The surface that the binder covered on the DUF3896 family protein of Ectobacillus funiculus was mostly helical: a strip of leucine, isoleucine, valine and tyrosine side chains, bordered by asparagines and a few charged groups. All structures and all gains or losses in binding described here were computed, and none was checked by experiment.

The target sequence was: MKKSYSYDEIKELLEQEKQKLIQQLKERKLTSKEQQTLHMSIANYEYILELVDMNHFNRGLQRSSQKKRK

The starting design, a helical minibinder of 91 residues, was: SGELARQFDRFIEALRAVGPKLSDEDKNDISDGLIDFLIAWRAYRNGAGSAAELRAELREIIDEIREIVADFPEEEKNRLMRALERLRAAI

Structure prediction before any mutation:
Amino acid sequence: MKKSYSYDEIKELLEQEKQKLIQQLKERKLTSKEQQTLHMSIANYEYILELVDMNHFNRGLQRSSQKKRK
Amino acid sequence: SGELARQFDRFIEALRAVGPKLSDEDKNDISDGLIDFLIAWRAYRNGAGSAAELRAELREIIDEIREIVADFPEEEKNRLMRALERLRAAI
């Protein structure tokens, strides 16, 4: 059984994950490669946030059928 | 788990690389699957969900993406599908 989550809840979840990475970048002693990896991870979450925003604004007009999915 | 997070990052990186070829409709469908996966992943990390539920959400993403990229150049398709399989293996 799937639970429905609001746009605000999804956005908060993603922002929390991104902030954890930003905090690691600030607080950890990191090699240059580790810093680059964290920057890439942060950029990946920013991309996901863009997809979620696009989905939210399109949801009322082009809703995909999410009938039954097993 | 650090391994799961690393494989998720590799998957998103591969997805970003093909992003310009995705229609808005494809992106919306992928976003729906990502949302479900991320919710299941958070529940799994918090002890409120199972690995089986997480694998089920990933299976739906794999099936959706396979259809979306069926006609993409083999190199881009393989990079993305391999990243998804490695992510599955990390669960």

The binder's first helix laid F8, I12 and L15 against target N44, Y47 and I48, while D9 and R16 hydrogen-bonded around target S41 and N44. Its second helix placed N28, S31 and D32 around target N55, and I35 against target I10 and V52. Target residues are always labelled as such, and all others belong to the binder. Each trial was made from and compared with the reference, meaning the best design up to that point.

Trial 1, D29N + D32H, was predicted to bind far worse than the starting design. In the second helix, D32 had made a hydrogen bond to target N55 and a salt bridge with target R59, whereas histidine only grazed the asparagine. Position 29 had no stable contact before or after. Losing the carboxylate at 32 was the likelier cause, although both mutations removed negative charge.

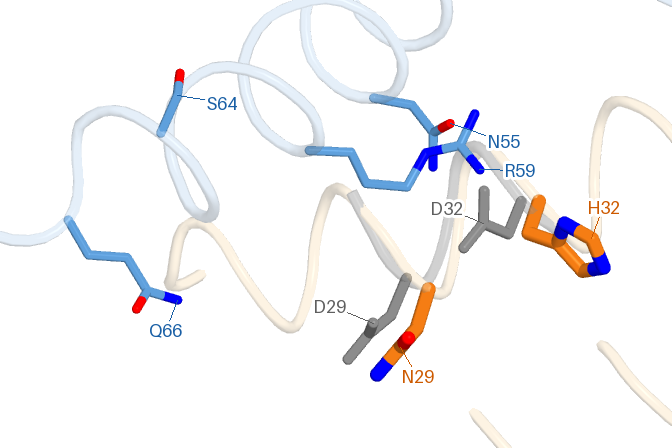
D32H and D29N are shown with old side chains in gray, new ones in orange, and target N55, R59, S64 and Q66 in blue. The close-ups each come from a single predicted structure, whose polar contacts are dashed; the text goes by what most predictions agree on, which may be fewer bonds.

Trial 2, R16->D + I35->L, came out far behind in the prediction. R16 had lain along target A43, N44 and Y47, and I35 against target I10 and V52. One mutation shortened a side chain and reversed its charge, and the other moved a branch point. The complex could not be modelled reliably, so no new contacts were available to apportion the blame.

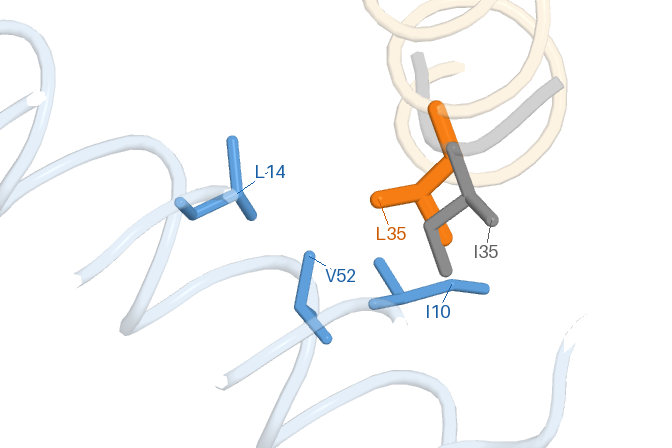
I35->L is shown with target I10, L14 and V52.

In trial 3, F8->Y + N28->K was predicted to be severely damaging. Tyrosine kept little of the packing that F8 had made on target I48. Lysine gave up the hydrogen bonds between N28 and target N55 and brought a positive charge close to target R59. The binder shifted, plausibly through both poorer packing and charge repulsion.

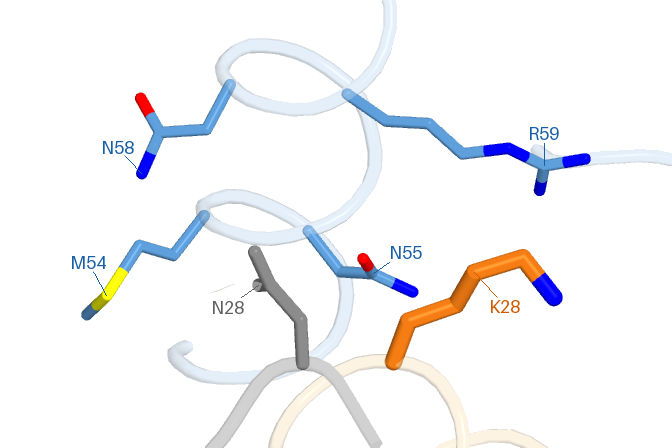
N28->K is shown beside target M54, N55, N58 and R59.

Trial 4 changed the first helix with E13->K + R16->V, and the result was expected to be a much weaker binder. E13 had only brushed target M40 and N44, but R16 had hydrogen-bonded to the latter, which a valine side chain cannot do. That explanation remained tentative, since no dependable binding arrangement emerged.

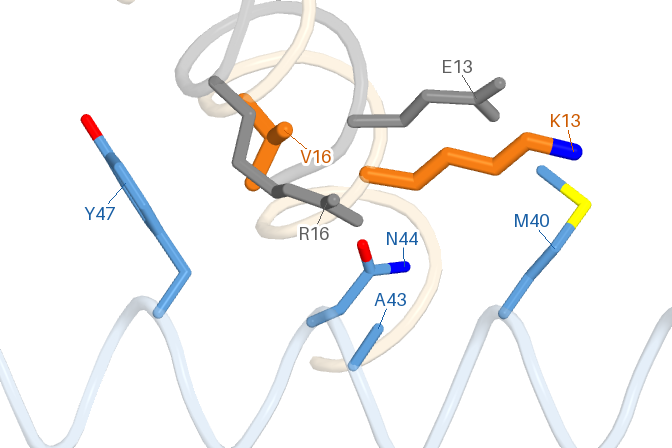
R16->V and E13->K appear with target M40, A43, N44 and Y47.

With I12->L + S31->L, trial 5 was predicted to bind far worse. L12 still rested on target N44 and I48. L31 reached target V52 but lost the serine's hydrogen bond to the backbone of target L51. The binder moved and L15 left target Y47, suggesting that leucine was too bulky for position 31.

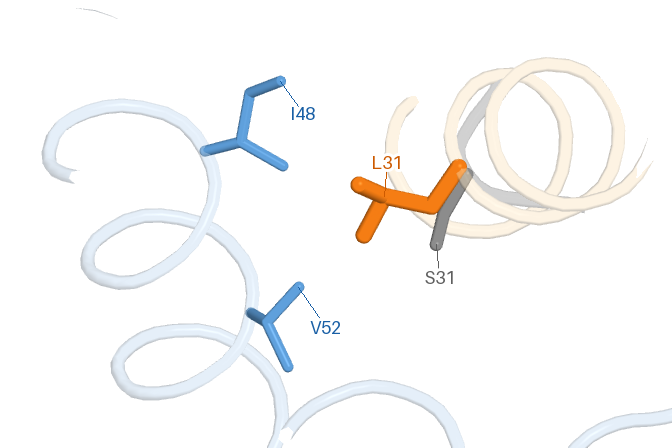
S31->L is shown with target I48 and V52, the old binder superimposed on the new pose.

Trial 6, R16->Y + D36->E, fell far behind in the prediction. Tyrosine retained contact with target Y47 but lacked the arginine's hydrogen bond to target N44. In the second helix, E36 formed a salt bridge with target K3, where D36 had lacked a stable partner. The new bridge apparently did not compensate in a shifted complex that also separated I39 from target I10.

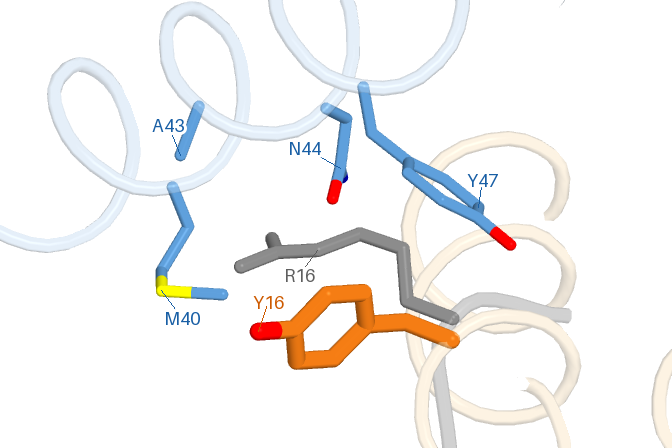
R16->Y appears with target M40, A43, N44 and Y47.

Trial 7, E13->V + A56->R, was predicted to bind better and became the reference. Valine settled against target M40, which glutamate had hardly reached, and a small nonpolar group is a natural partner for methionine. D9 gained a hydrogen bond to target N44 and L38 met target I48, although R16 and I39 lost some packing. Position 56, in the third helix, made no lasting contact in either form, so V13 seemed the likelier contributor, though it was not tested alone.

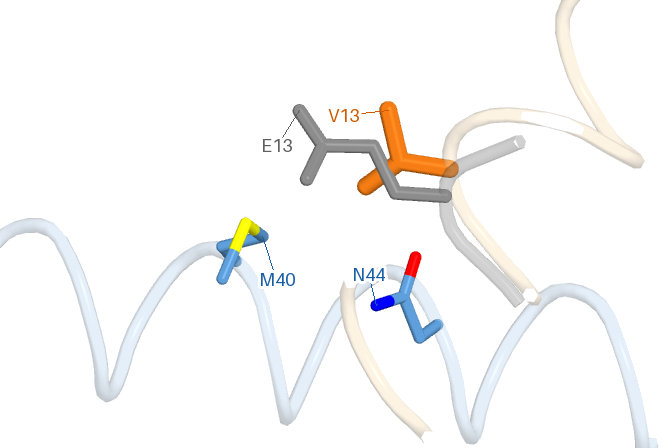
E13->V is shown with target M40 and N44.

In trial 8, I12->M + N28->F came out ahead in the prediction, and both mutations were carried forward. The flexible methionine kept the contacts with target N44 and I48 and added target Y47. Where N28 had engaged only target N55, phenylalanine spread over target M54, N55, N58 and R59, retaining a hydrogen bond through its own backbone. Nearby, S31 gained a hydrogen bond to target N55, and D32 one to the backbone of target Q62. Broader packing on both helices probably explained the gain.

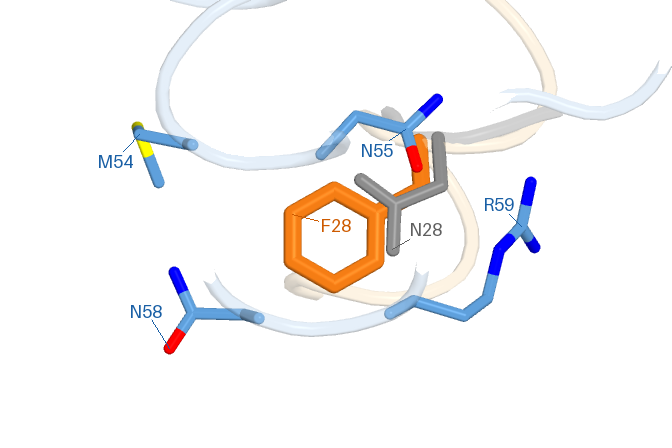
N28->F appears with target M54, N55, N58 and R59.

Trial 9 introduced K27->Y + D36->L into the second helix and was predicted to bind far worse than the new reference. There, K27 had leaned on target L51, and D36 had hydrogen-bonded to the backbone of target S64. A leucine side chain cannot make that bond, and tyrosine may have fitted poorly, but the variant gave no trustworthy pose in which to check either idea.

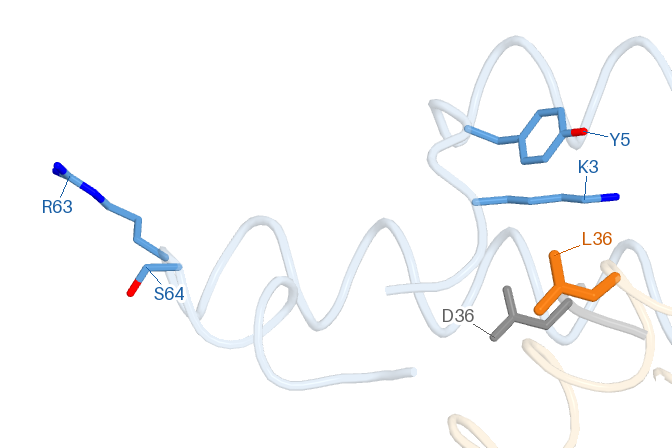
D36->L is shown with target K3, Y5, R63 and S64.

A much weaker binder was not the only reading available for a pair of acid mutations.

Trial 10, D9->E + D32->A, was predicted to be highly damaging. The longer glutamate still bonded to target S41 but lost the aspartate's hold on target N44. Alanine abandoned the contacts of D32 with target N55, R59 and Q62. The binder shifted, and F28 lost part of its packing. Each mutation disrupted a polar network, and either could have driven the decline.

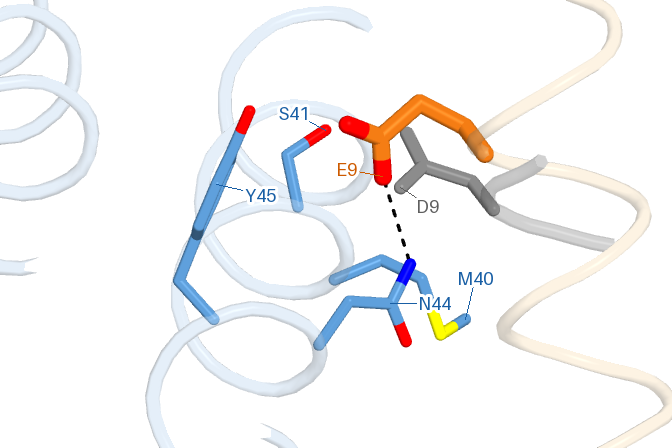
D9->E appears with target M40, S41, N44 and Y45.

Trial 11, R45->S + I65->L, was predicted to be tolerated, with binding about unchanged, and the reference was kept. Serine removed the salt bridge between R45 and target E17, while position 65 in the third helix had no stable target contact either way. The bridge, at the end of the second helix, seemed to be worth little, as is common for peripheral ion pairs.

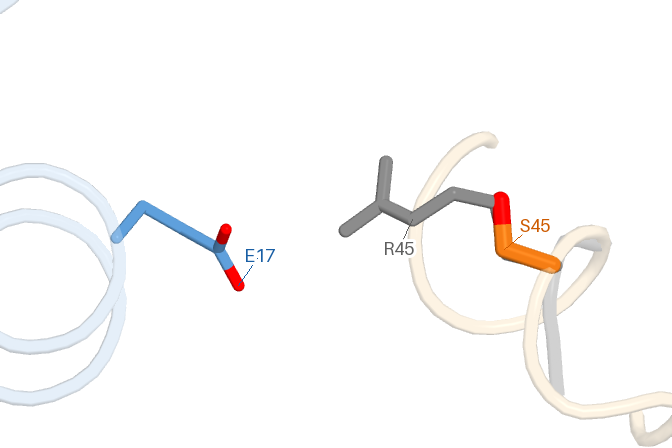
R45->S is shown with target E17.

In trial 12, F28->N + S31->V gave what was expected to be a weaker binder. The restored asparagine touched target N55 and R59 but no longer covered target M54 and N58. Valine packed on target L51, V52 and N55, yet had no hydroxyl to replace the serine's hydrogen bond. D32 also parted from target Q62, so the cost may have spread beyond the mutated positions.

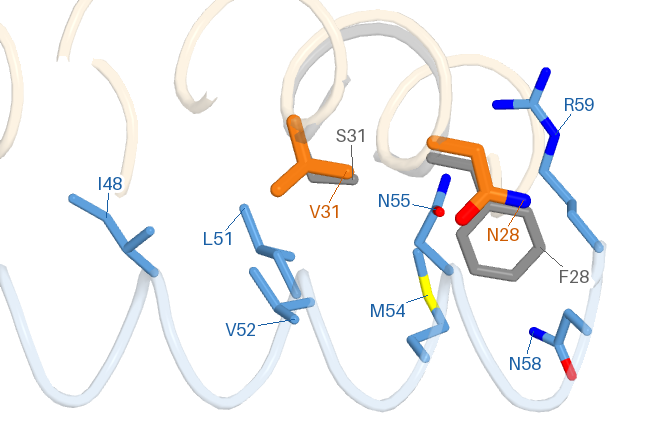
F28->N and S31->V appear with target I48, L51, V52, M54, N55, N58 and R59.

Trial 13, F28->N + D36->P, came out behind in the prediction. Asparagine hydrogen-bonded to target N55 and Q62 but lacked the ring's broad packing. Proline lost the bond to target S64 and may also have strained the second helix. Together with the preceding trial, this pointed to an advantage for phenylalanine at 28, though neither trial isolated it.

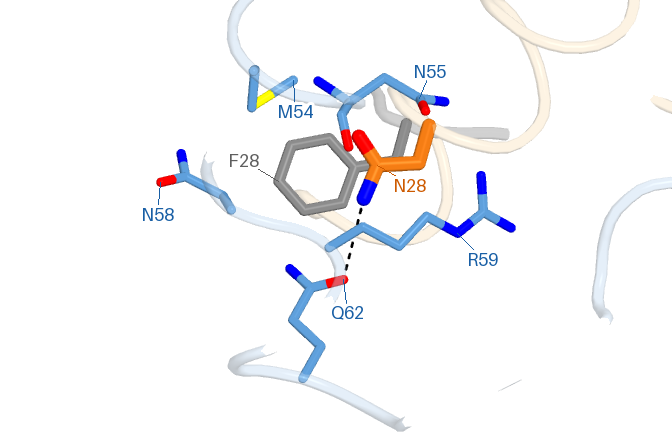
F28->N is shown with target M54, N55, N58, R59 and Q62.

For trial 14, R16->Q + D29->E, the prediction was worse binding. Glutamine preserved the hydrogen bond to target N44 and the contact with target Y47, much of what arginine had done. In the reference, D29 and E25 had both formed salt bridges with target R59, and these disappeared. Because the charge at 29 was conserved, the placement of the carboxylate may have mattered.

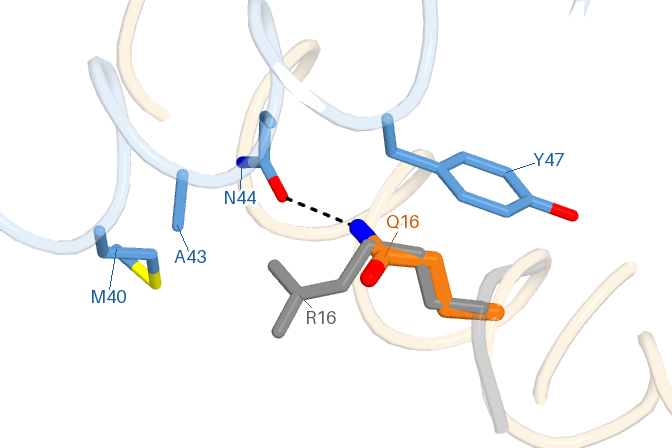
R16->Q appears with target M40, A43, N44 and Y47.

Trial 15, S31->V + R88->E, was predicted to be damaging. Valine touched only target L51, losing the serine's packing on target V52 and its hydrogen bond to target N55. The backbone of F28 also lost its bond to that asparagine. Position 88, in the fourth helix, had no persistent partner on the target, which made position 31 the more plausible cause.

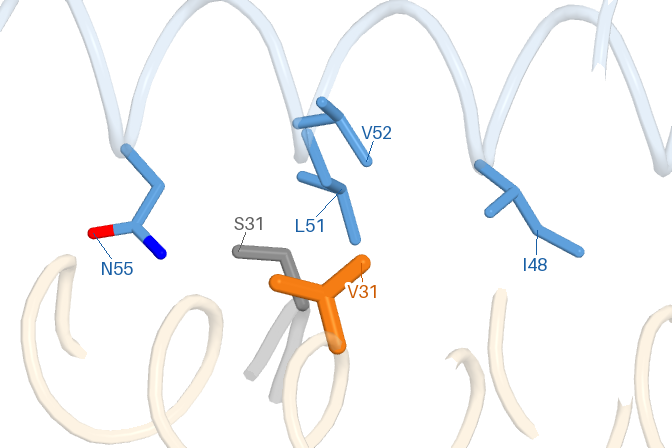
S31->V is shown with target I48, L51, V52 and N55.

With L15->Y + D32->F, trial 16 came out far behind in the prediction. Tyrosine, in the first helix, packed against target Y47, which L15 had only skimmed. Phenylalanine traded the polar network of D32 for contact with target R63 and K67. The binder moved and lost backbone hydrogen bonds from D9 and F28 to target N44 and N55, a loss the added packing apparently could not repay.

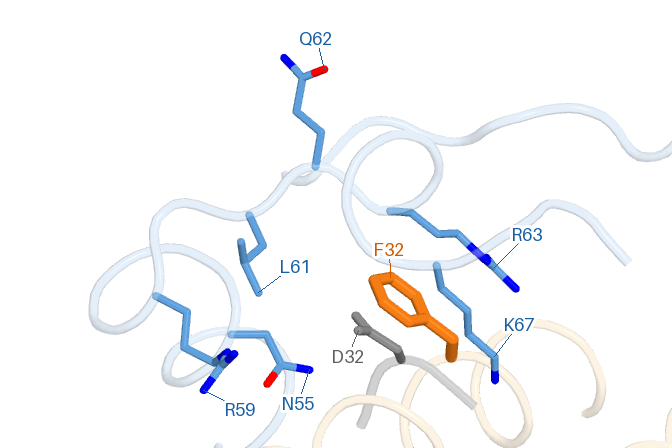
D32->F appears with target N55, R59, L61, Q62, R63 and K67.

Trial 17, M12->G + A48->Q, was expected to yield a far weaker binder. Glycine left only a faint contact with target N44, where methionine had also covered target Y47 and I48. The binder shifted, and D9 lost its hydrogen bonds to target N44. Loop position 48 had no stable target contact in either form, so lost packing at 12, perhaps with a less stable helix, was the likely cause.

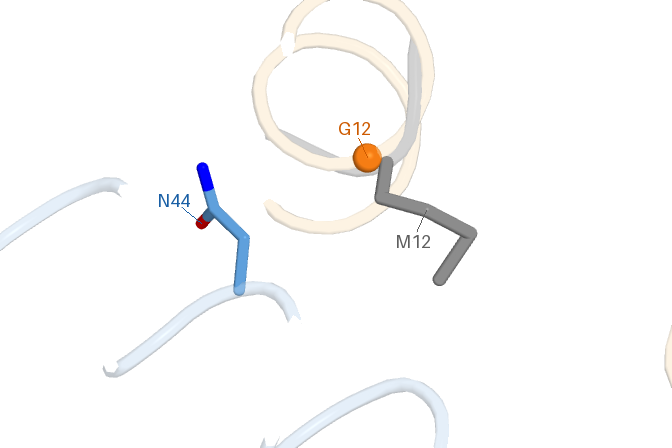
M12->G is shown with target N44, the old binder superimposed on the new pose.

In trial 18, L15->Y + E57->P was predicted to bind far worse. Tyrosine again made fuller contact with target Y47, but F8 left target I48 and the backbone bonds of D9 and F28 were again lost. Proline erased a marginal contact with target S64 and may have distorted the third helix. The recurring losses suggested that a ring at 15 disturbed the fit, although it had a potentially disruptive companion each time.

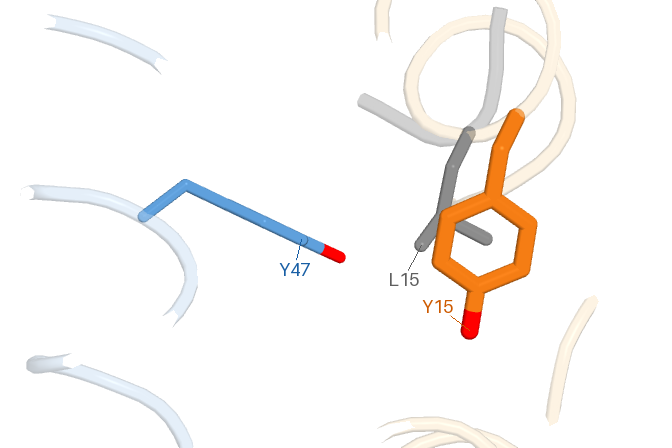
L15->Y appears with target Y47.

Trial 19, K27->E + D36->E, trailed the reference in the prediction. E27 stayed on target L51 and added a hydrogen bond to target Y47. E36 lost the aspartate's bond to target S64 and scarcely reached target K2. D32 and I35 also lost hold of target Q62 and L61, respectively, so a looser grip on that loop may have outweighed the new bond.

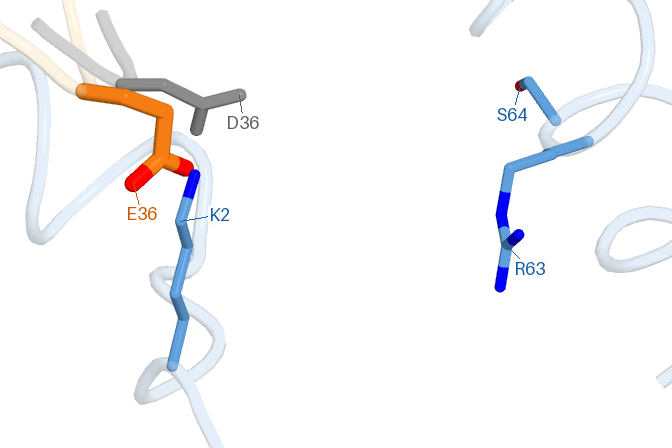
D36->E is shown with target K2, R63 and S64.

The best design overall was that of trial 8, which carried I12->M + E13->V + N28->F + A56->R. It was predicted to bind far better than the start, and its interface was modelled with confidence. Its sequence was: SGELARQFDRFMVALRAVGPKLSDEDKFDISDGLIDFLIAWRAYRNGAGSAAELRRELREIIDEIREIVADFPEEEKNRLMRALERLRAAI

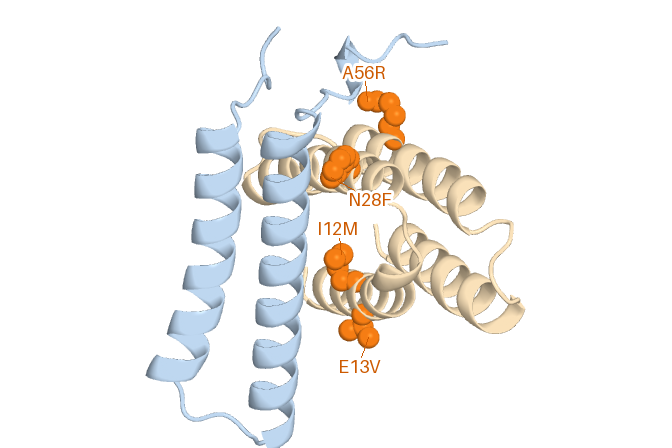
The final complex is shown with the target in pale blue, the binder in pale orange, and side chains that differ from the start as orange spheres.

The predictions favored a binder that combined broad nonpolar packing with closely fitted polar groups, although paired mutations left each single-position preference an inference. On the first helix, this meant phenylalanine at 8 and methionine at 12 over target I48, with the methionine also reaching target Y47, and a small hydrophobic residue at 13 against target M40. Target N44 was best served by a short acid at 9 and a long hydrogen-bond donor, arginine, at 16. On the second helix, the predictions favored an aromatic ring at 28 across target M54, N55, N58 and R59, a small hydroxyl at 31, and aspartates at 29, 32 and 36 facing target N55, R59, Q62 and S64, with I35 retained against target I10 and V52. The salt bridge from position 45 appeared dispensable.

The changes to avoid, on the same predictions, were removing the acid at 32, lengthening the interface aspartates to glutamate, replacing R16, and putting a larger hydrophobic residue at 31, lysine at 28 or tyrosine at 15. Glycine at 12 and prolines within the helices were also disfavored. Added contacts did not improve predicted binding when they came at the expense of the polar networks around target N44, N55 and Q62.